Mutations in an antibody Fv modelled against a staphylococcal YpoC-like protein

The site on this YpoC-like domain-containing protein from Staphylococcus posed a problem of mixed chemistry. Its largely helical surface placed acidic and basic side chains among leucines, tyrosines and glutamines, so a binder had to cover nonpolar surface without leaving buried polar groups unpaired.

Target sequence: MIDYKSQFLDLEHQLDALATKRLVGKPPSFELLDDYYHLLISYFKDINHISSIEALDDVHLIIKPFNLEERLTYILQRKHHYMGYQQMKTLKSELIKMHAAYRVRYEDDGAS

Starting Fv: VH: QVQLQESGPGLVKPSETLSLTCTVSGFSVSHRNFHWVRQAPGKGLEWLGVIYYDGSTDYNTPFTSRLTISVDTSKNQFSLKLSSVTAADTAVYYCARMRFSYFSHWGQGTLVTVSS VL: EIVLTQSPDFQSVTPKEKVTITCRASQSIDDWLHWYQQKPDQSPKLLIKHASTLESGIPSRFSGSGSGTDFTLTINSLEAEDAATYYCQQAEGGRATFGQGTKLEIK

Predicted complex (target, then binder):
Amino acid sequence: MIDYKSQFLDLEHQLDALATKRLVGKPPSFELLDDYYHLLISYFKDINHISSIEALDDVHLIIKPFNLEERLTYILQRKHHYMGYQQMKTLKSELIKMHAAYRVRYEDDGAS
Amino acid sequence: QVQLQESGPGLVKPSETLSLTCTVSGFSVSHRNFHWVRQAPGKGLEWLGVIYYDGSTDYNTPFTSRLTISVDTSKNQFSLKLSSVTAADTAVYYCARMRFSYFSHWGQGTLVTVSS
Amino acid sequence: EIVLTQSPDFQSVTPKEKVTITCRASQSIDDWLHWYQQKPDQSPKLLIKHASTLESGIPSRFSGSGSGTDFTLTINSLEAEDAATYYCQQAEGGRATFGQGTKLEIK
Repeated sequence: MIDYKSQFLDLEHQLDALATKRLVGKPPSFELLDDYYHLLISYFKDINHISSIEALDDVHLIIKPFNLEERLTYILQRKHHYMGYQQMKTLKSELIKMHAAYRVRYEDDGAS
Repeated sequence: QVQLQESGPGLVKPSETLSLTCTVSGFSVSHRNFHWVRQAPGKGLEWLGVIYYDGSTDYNTPFTSRLTISVDTSKNQFSLKLSSVTAADTAVYYCARMRFSYFSHWGQGTLVTVSS
Repeated sequence: EIVLTQSPDFQSVTPKEKVTITCRASQSIDDWLHWYQQKPDQSPKLLIKHASTLESGIPSRFSGSGSGTDFTLTINSLEAEDAATYYCQQAEGGRATFGQGTKLEIK
């Protein structure tokens, strides 16, 4: 079982340390930013029970933030950019909140 | 259905500014990313840059000092300006939309010739 | 910058033959490699996305394979309308680059 929240926190702590040195978006941060991106995509796929981002067009997503396709495109294109990192954190937080709300509604009482 | 259509002058004099517009139909330019790509006659495809939904831009390195991409939401258009053109800027110019990392939509292209 | 190198630059082929076009990336791009067909005086047309996923409406004679740095586009039984220039493309880090193109002609 993947502990996504713990892994996000670990990567964020390392990236925030680089941010104090103005290195997020510079070569020292690239591997960590790649790791963050892959974790975010893995989390998104897991909570929606899909195997590929290509499935976005073909499946009804359980957890679908506003403007998701353009935001994922932005993130993919700018994952080595400070603003790309900020967008990834925003999307991660939205996914965590939406998934938690979904689980409370559908997994606690089984009503629907 | 989404359509992209380039428009602008087909002839531009050296040292002047090449200015093109892409008209978008079928969805809004608001909250979306748009690209420009060009192709010199008989040559391959060359990515120029993107305007993102937050208004920021990213330009291919050779063009960072000459290229401006902008959006006009009231007309549902985005635009390209390339300053100080030379004959090397003669090309077919395409506007395009990228999904993830591939170009899913292309305009029909417009030829711009840089000549005296 | 990630450079994509296609091979061959040009190929004259007979209808019904199998055609193979390769694209090599200067560094690993996993499976984030896409293929386009461009006919004279037309815009590029997406054929294959993510190395091997056929775009909707594209004939099944087209296929793609590969990952990492080495990729292949295959046309299993060439038809006359397949005469075109073919491009590979990637956009790692948000910067799109294209291969130099492969022109196919019918003998």

No assay was performed, and all structures and effects on binding were computed predictions. Residues were numbered sequentially along each chain. Each mutant was made from, and compared with, the best design at that point, termed the template.

(1) With light-chain E92W, binding was expected to increase relative to the starting template. The glutamate, in CDR-L3, had made no stable contact, whereas the tryptophan lay against target Y37, H38, L76 and K79. The gain probably came from replacing an unpaired charge with a broad ring able to cover aromatic and aliphatic surface. Heavy-chain D54 lost its contact with target Y74, while heavy-chain R99 gained a salt bridge to target E54. This mutant became the template.

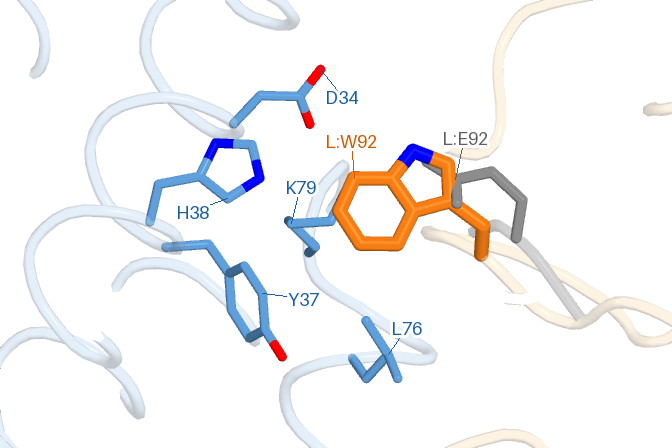
Light-chain E92W, with the old side chain in gray, the new one in orange, and target D34, Y37, H38, L76 and K79 in blue. Dashes in these pictures mark polar contacts in a single prediction; some don't hold up in repeat predictions, and the text doesn't count them.

(2) The predicted affinity of heavy-chain Y52K+R99Q showed a steep decline from the template. Heavy-chain Y52 had rested against target Y74, Q77 and R78, and heavy-chain R99 had formed salt bridges with target E54 and E69. The mutant could not be placed reliably, so its contacts were unknown. Loss of the ring, of the arginine's charge, or of both may have been responsible.

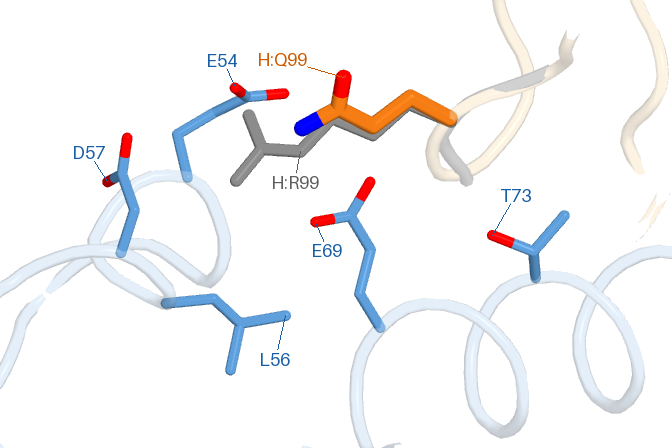
Heavy-chain R99Q, laid onto the template's pose, near target E54, D57 and E69.

(3) Heavy-chain R99H + light-chain A91G came next, and modelled affinity worsened greatly. The histidine still touched and hydrogen-bonded to target E69, but the salt bridges to target E54 and E69 were gone. Light-chain position 91 kept its backbone hydrogen bond to target Q77. A shorter, mostly neutral histidine probably suited this acidic patch poorly, although added flexibility from the glycine could not be excluded.

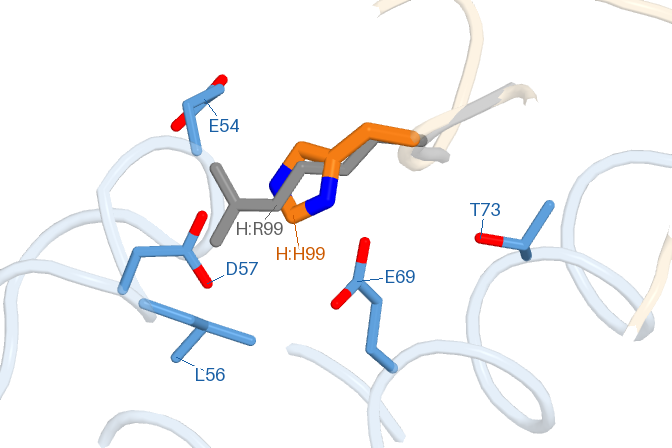
Heavy-chain R99H near target E54, D57 and E69.

(4) Light-chain K49R was expected to weaken the complex. The framework lysine had both packed against target E54 and paired with its charge, whereas the arginine kept only the salt bridge. Heavy-chain R99 and Y102 also lost their contacts with that glutamate, suggesting that the larger charged group displaced its other partners.

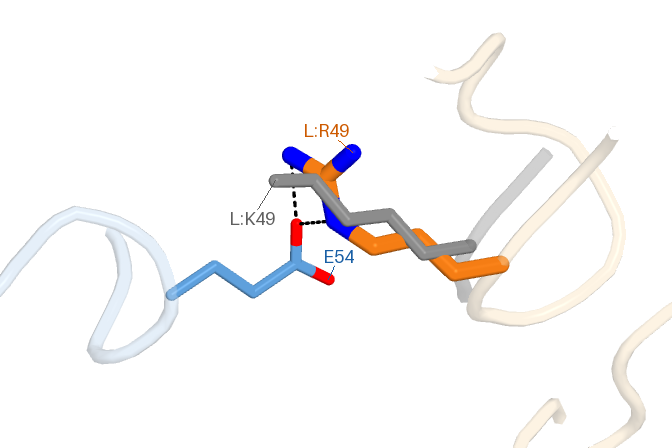
Light-chain K49R beside target E54.

(5) With heavy-chain H31G, binding was expected to decrease relative to the template. Histidine and glycine made the same backbone hydrogen bond to target N67, and heavy-chain D54 regained contact with target Y74. These contacts did not explain the decline.

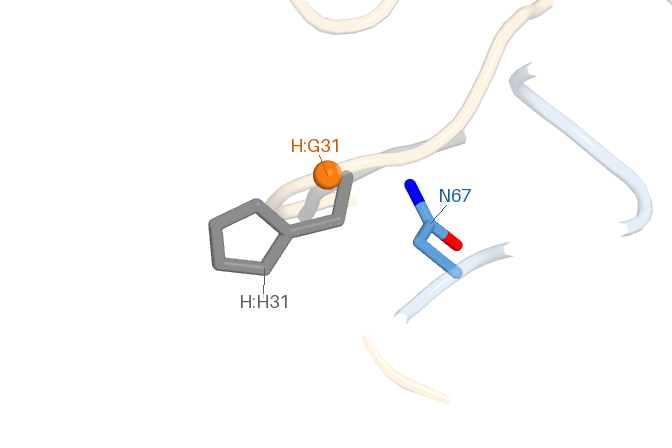
Heavy-chain H31G beside target N67.

(6) For heavy-chain Y53I+R97G, computed affinity fell far below the template's. The tyrosine had covered target E70, R71 and Y74, and the arginine had formed salt bridges with target E69 and E70. Neither replacement held a stable contact, and heavy-chain residues 31 to 33 traded their contacts with target N67 and E70 for others. Lost packing and lost charge pairing were both plausible causes.

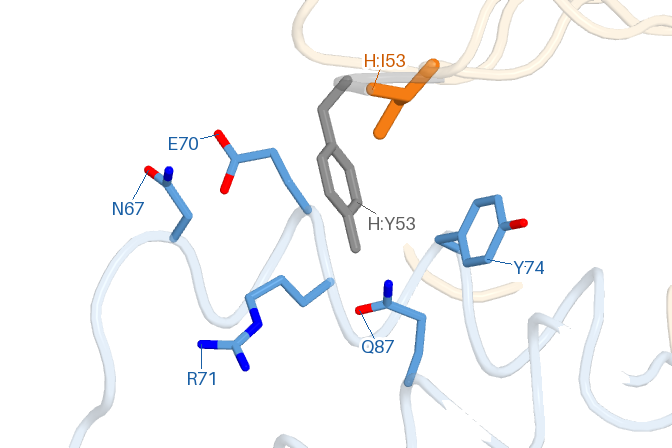
Heavy-chain Y53I near target E70, R71 and Y74.

(7) Heavy-chain Y53D+R97E was evaluated, and predicted affinity worsened. The glutamate made no lasting contact where arginine had paired with target E69 and E70, consistent with repulsion between like charges. The pose shifted, and the aspartate formed a salt bridge with target R78 in place of the tyrosine's packing. That new pairing may have offset part of the loss.

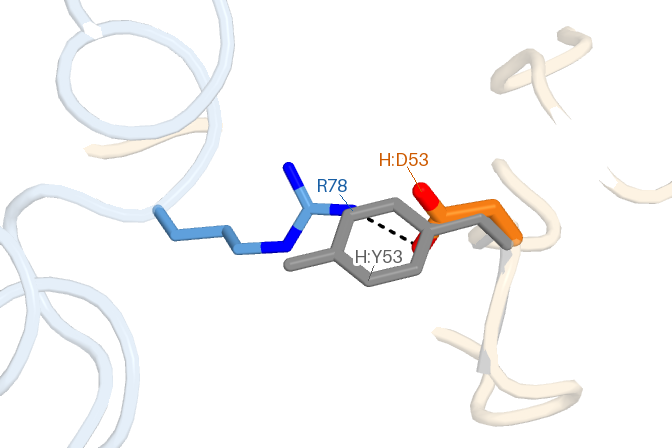
Heavy-chain Y53D beside target R78, with the template laid onto the new pose.

(8) Heavy-chain S101F was expected to weaken the complex severely. The serine had sat against target L76, and no dependable pose emerged with phenylalanine. As this was the only mutation, a likely reading was that this CDR-H3 position had too little room for a large ring.

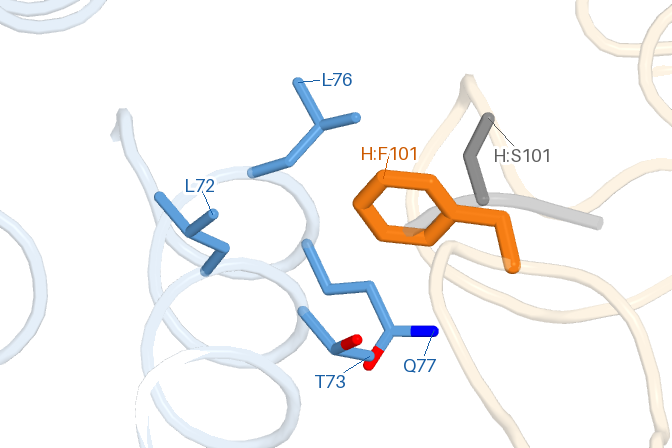
Heavy-chain S101F near target L72, T73, L76 and Q77.

(9) Once heavy-chain Y52E + light-chain G93T was introduced, predicted binding decreased sharply. The tyrosine had packed against target Y74, Q77 and R78, and the glycine had made a main-chain hydrogen bond with the backbone of target L76. The mutant's placement was too uncertain to assign contacts. Glutamate may have been a poor substitute for the ring, or the branched threonine may have hindered the close approach of the backbones.

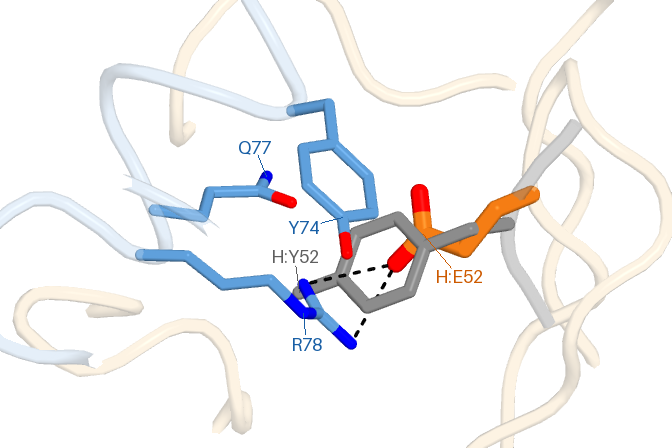
Heavy-chain Y52E near target Y74, Q77 and R78.

(10) The predicted affinity of heavy-chain H31G+F100I was an improvement over the template. The phenylalanine had reached target I53, E54, L56 and L72, whereas the isoleucine settled against target E69 and L72 and kept the backbone hydrogen bond to target T73. The glycine still bonded to target N67, and heavy-chain D58 gained a salt bridge with target R78. Because H31G alone had been unfavorable on the same template, the benefit probably arose from F100I, perhaps through a better fit of the compact side chain against the helix. Both mutations were carried forward.

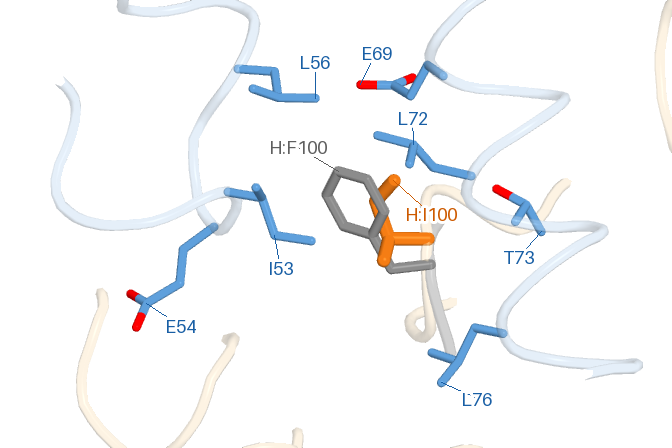
Heavy-chain F100I near target I53, L56, E69, L72 and T73.

(11) Heavy-chain I100S+Y102K followed, and modelled affinity worsened greatly. The serine preserved the backbone hydrogen bond to target T73 but lost the isoleucine's packing against target E69 and L72. Neither tyrosine nor lysine at heavy-chain position 102 engaged the target steadily. Loss of nonpolar contact was the simpler explanation, though the lysine's effect was not isolated.

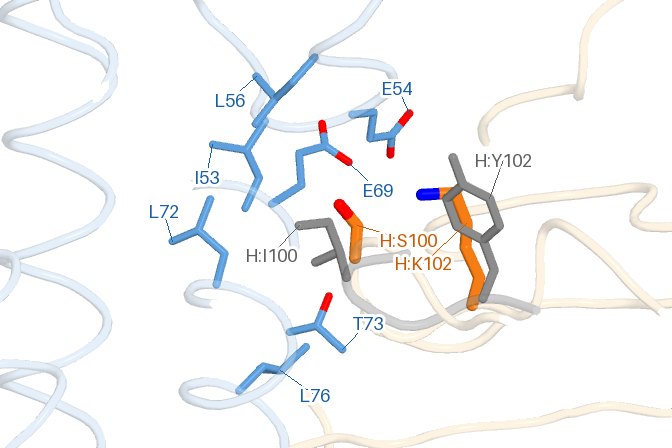
Heavy-chain I100S+Y102K near target E54, E69, L72 and T73.

(12) Heavy-chain Y52F+R97S was expected to weaken the complex considerably. Phenylalanine reproduced the tyrosine's packing against target Y74, Q77 and R78, whereas serine offered nothing in place of the salt bridges to target E69 and E70. Heavy-chain R32 gained a salt bridge to target E70, and heavy-chain D58 lost its pairing with target R78. The pattern implicated removal of the arginine without proving it.

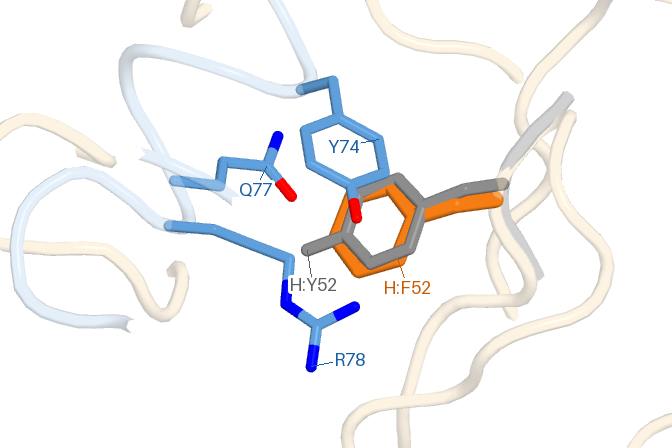
Heavy-chain Y52F near target Y74, Q77 and R78.

(13) With heavy-chain Y53N + light-chain G94L, binding was expected to drop far below that of the template. The tyrosine had lain across target E70, R71 and Y74 and hydrogen-bonded to target Q87, while the glycine had only grazed target L76 and Q77. No trustworthy pose was obtained. Asparagine may have been too small to replace the ring, or leucine too bulky for the loop.

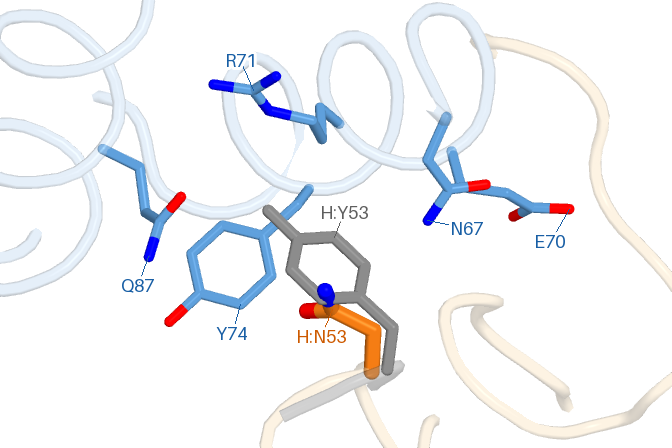
Heavy-chain Y53N, laid onto the template's pose, near target E70, R71, Y74 and Q87.

(14) For heavy-chain Y52W + light-chain W32Y, computed affinity rose above the template's. Packing at heavy-chain position 52 moved from target Y74, Q77 and R78 to target T73, Y74 and Q77. Light-chain position 32 gave up target I53, stayed against target L76 and gained a hydrogen bond to target Y37, while light-chain D30 gained one to target H38. Either the broader heavy-chain ring or the new polar contacts could have supplied the gain. This mutant became the template.

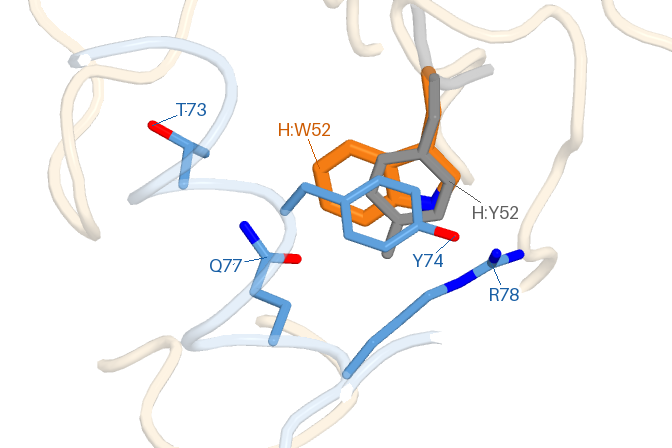
Heavy-chain Y52W near target T73, Y74, Q77 and R78.

(15) Heavy-chain D58Q+S101H was evaluated, and predicted affinity worsened sharply. The glutamine touched target R78 but lacked the aspartate's salt bridge, and heavy-chain S56 and T57 lost their hydrogen bonds to that arginine. The histidine packed against target L76, which serine had only brushed, and light-chain G94 lost its backbone bond to target Q77. Both the lost charge and crowding, as suspected for heavy-chain S101F, may have contributed.

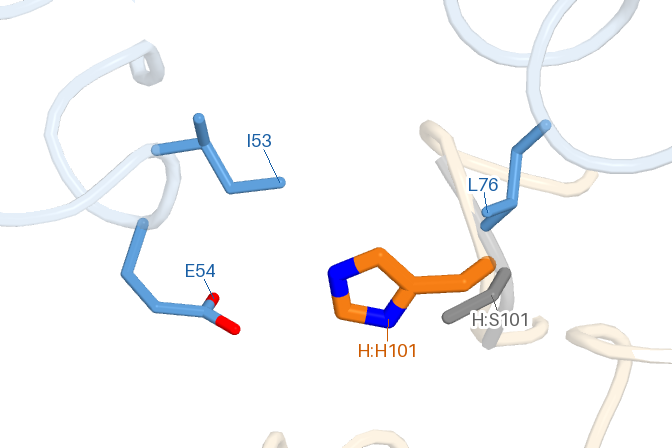
Heavy-chain S101H near target I53, E54 and L76.

The best design overall was mutant 14, which carried heavy-chain H31G+Y52W+F100I and light-chain W32Y+E92W. It was predicted to bind far better than the starting Fv, and its interface was modelled with confidence.

Final Fv: VH: QVQLQESGPGLVKPSETLSLTCTVSGFSVSGRNFHWVRQAPGKGLEWLGVIWYDGSTDYNTPFTSRLTISVDTSKNQFSLKLSSVTAADTAVYYCARMRISYFSHWGQGTLVTVSS VL: EIVLTQSPDFQSVTPKEKVTITCRASQSIDDYLHWYQQKPDQSPKLLIKHASTLESGIPSRFSGSGSGTDFTLTINSLEAEDAATYYCQQAWGGRATFGQGTKLEIK

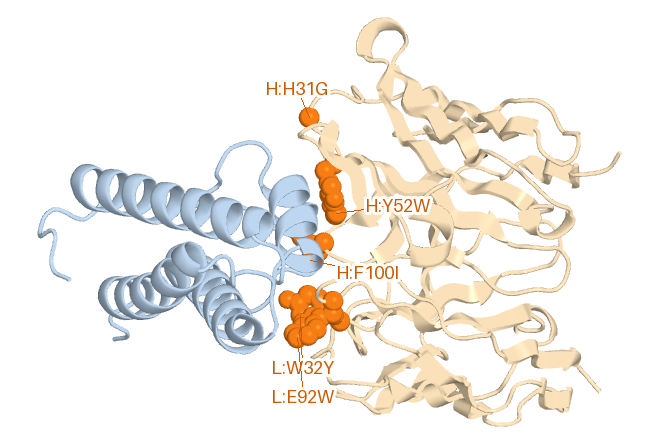
The whole final complex, with the target in pale blue, the binder in pale orange, and side chains that differ from the start as orange spheres.

Taken together, the predictions favored matched charges around aromatic and aliphatic packing. Arginines at heavy-chain positions 97 and 99 met the acidic patch of target D57, E69 and E70, while heavy-chain D58, supported by S56 and T57, held target R78. Aromatic rings at heavy-chain positions 52 and 53 covered the helix around target Y74, and a compact nonpolar isoleucine at heavy-chain position 100 met target L72. Light-chain W92 and Y32 covered target L76, the latter also hydrogen-bonding to target Y37.

The predictions disfavored bulk at heavy-chain position 101 and arginine at light-chain position 49. On the less direct evidence of paired mutations, they also argued against removing the matched charges, giving up the rings at heavy-chain positions 52 and 53, placing a small polar residue at heavy-chain position 100, or enlarging light-chain G93 and G94, whose backbones bonded directly to the target's.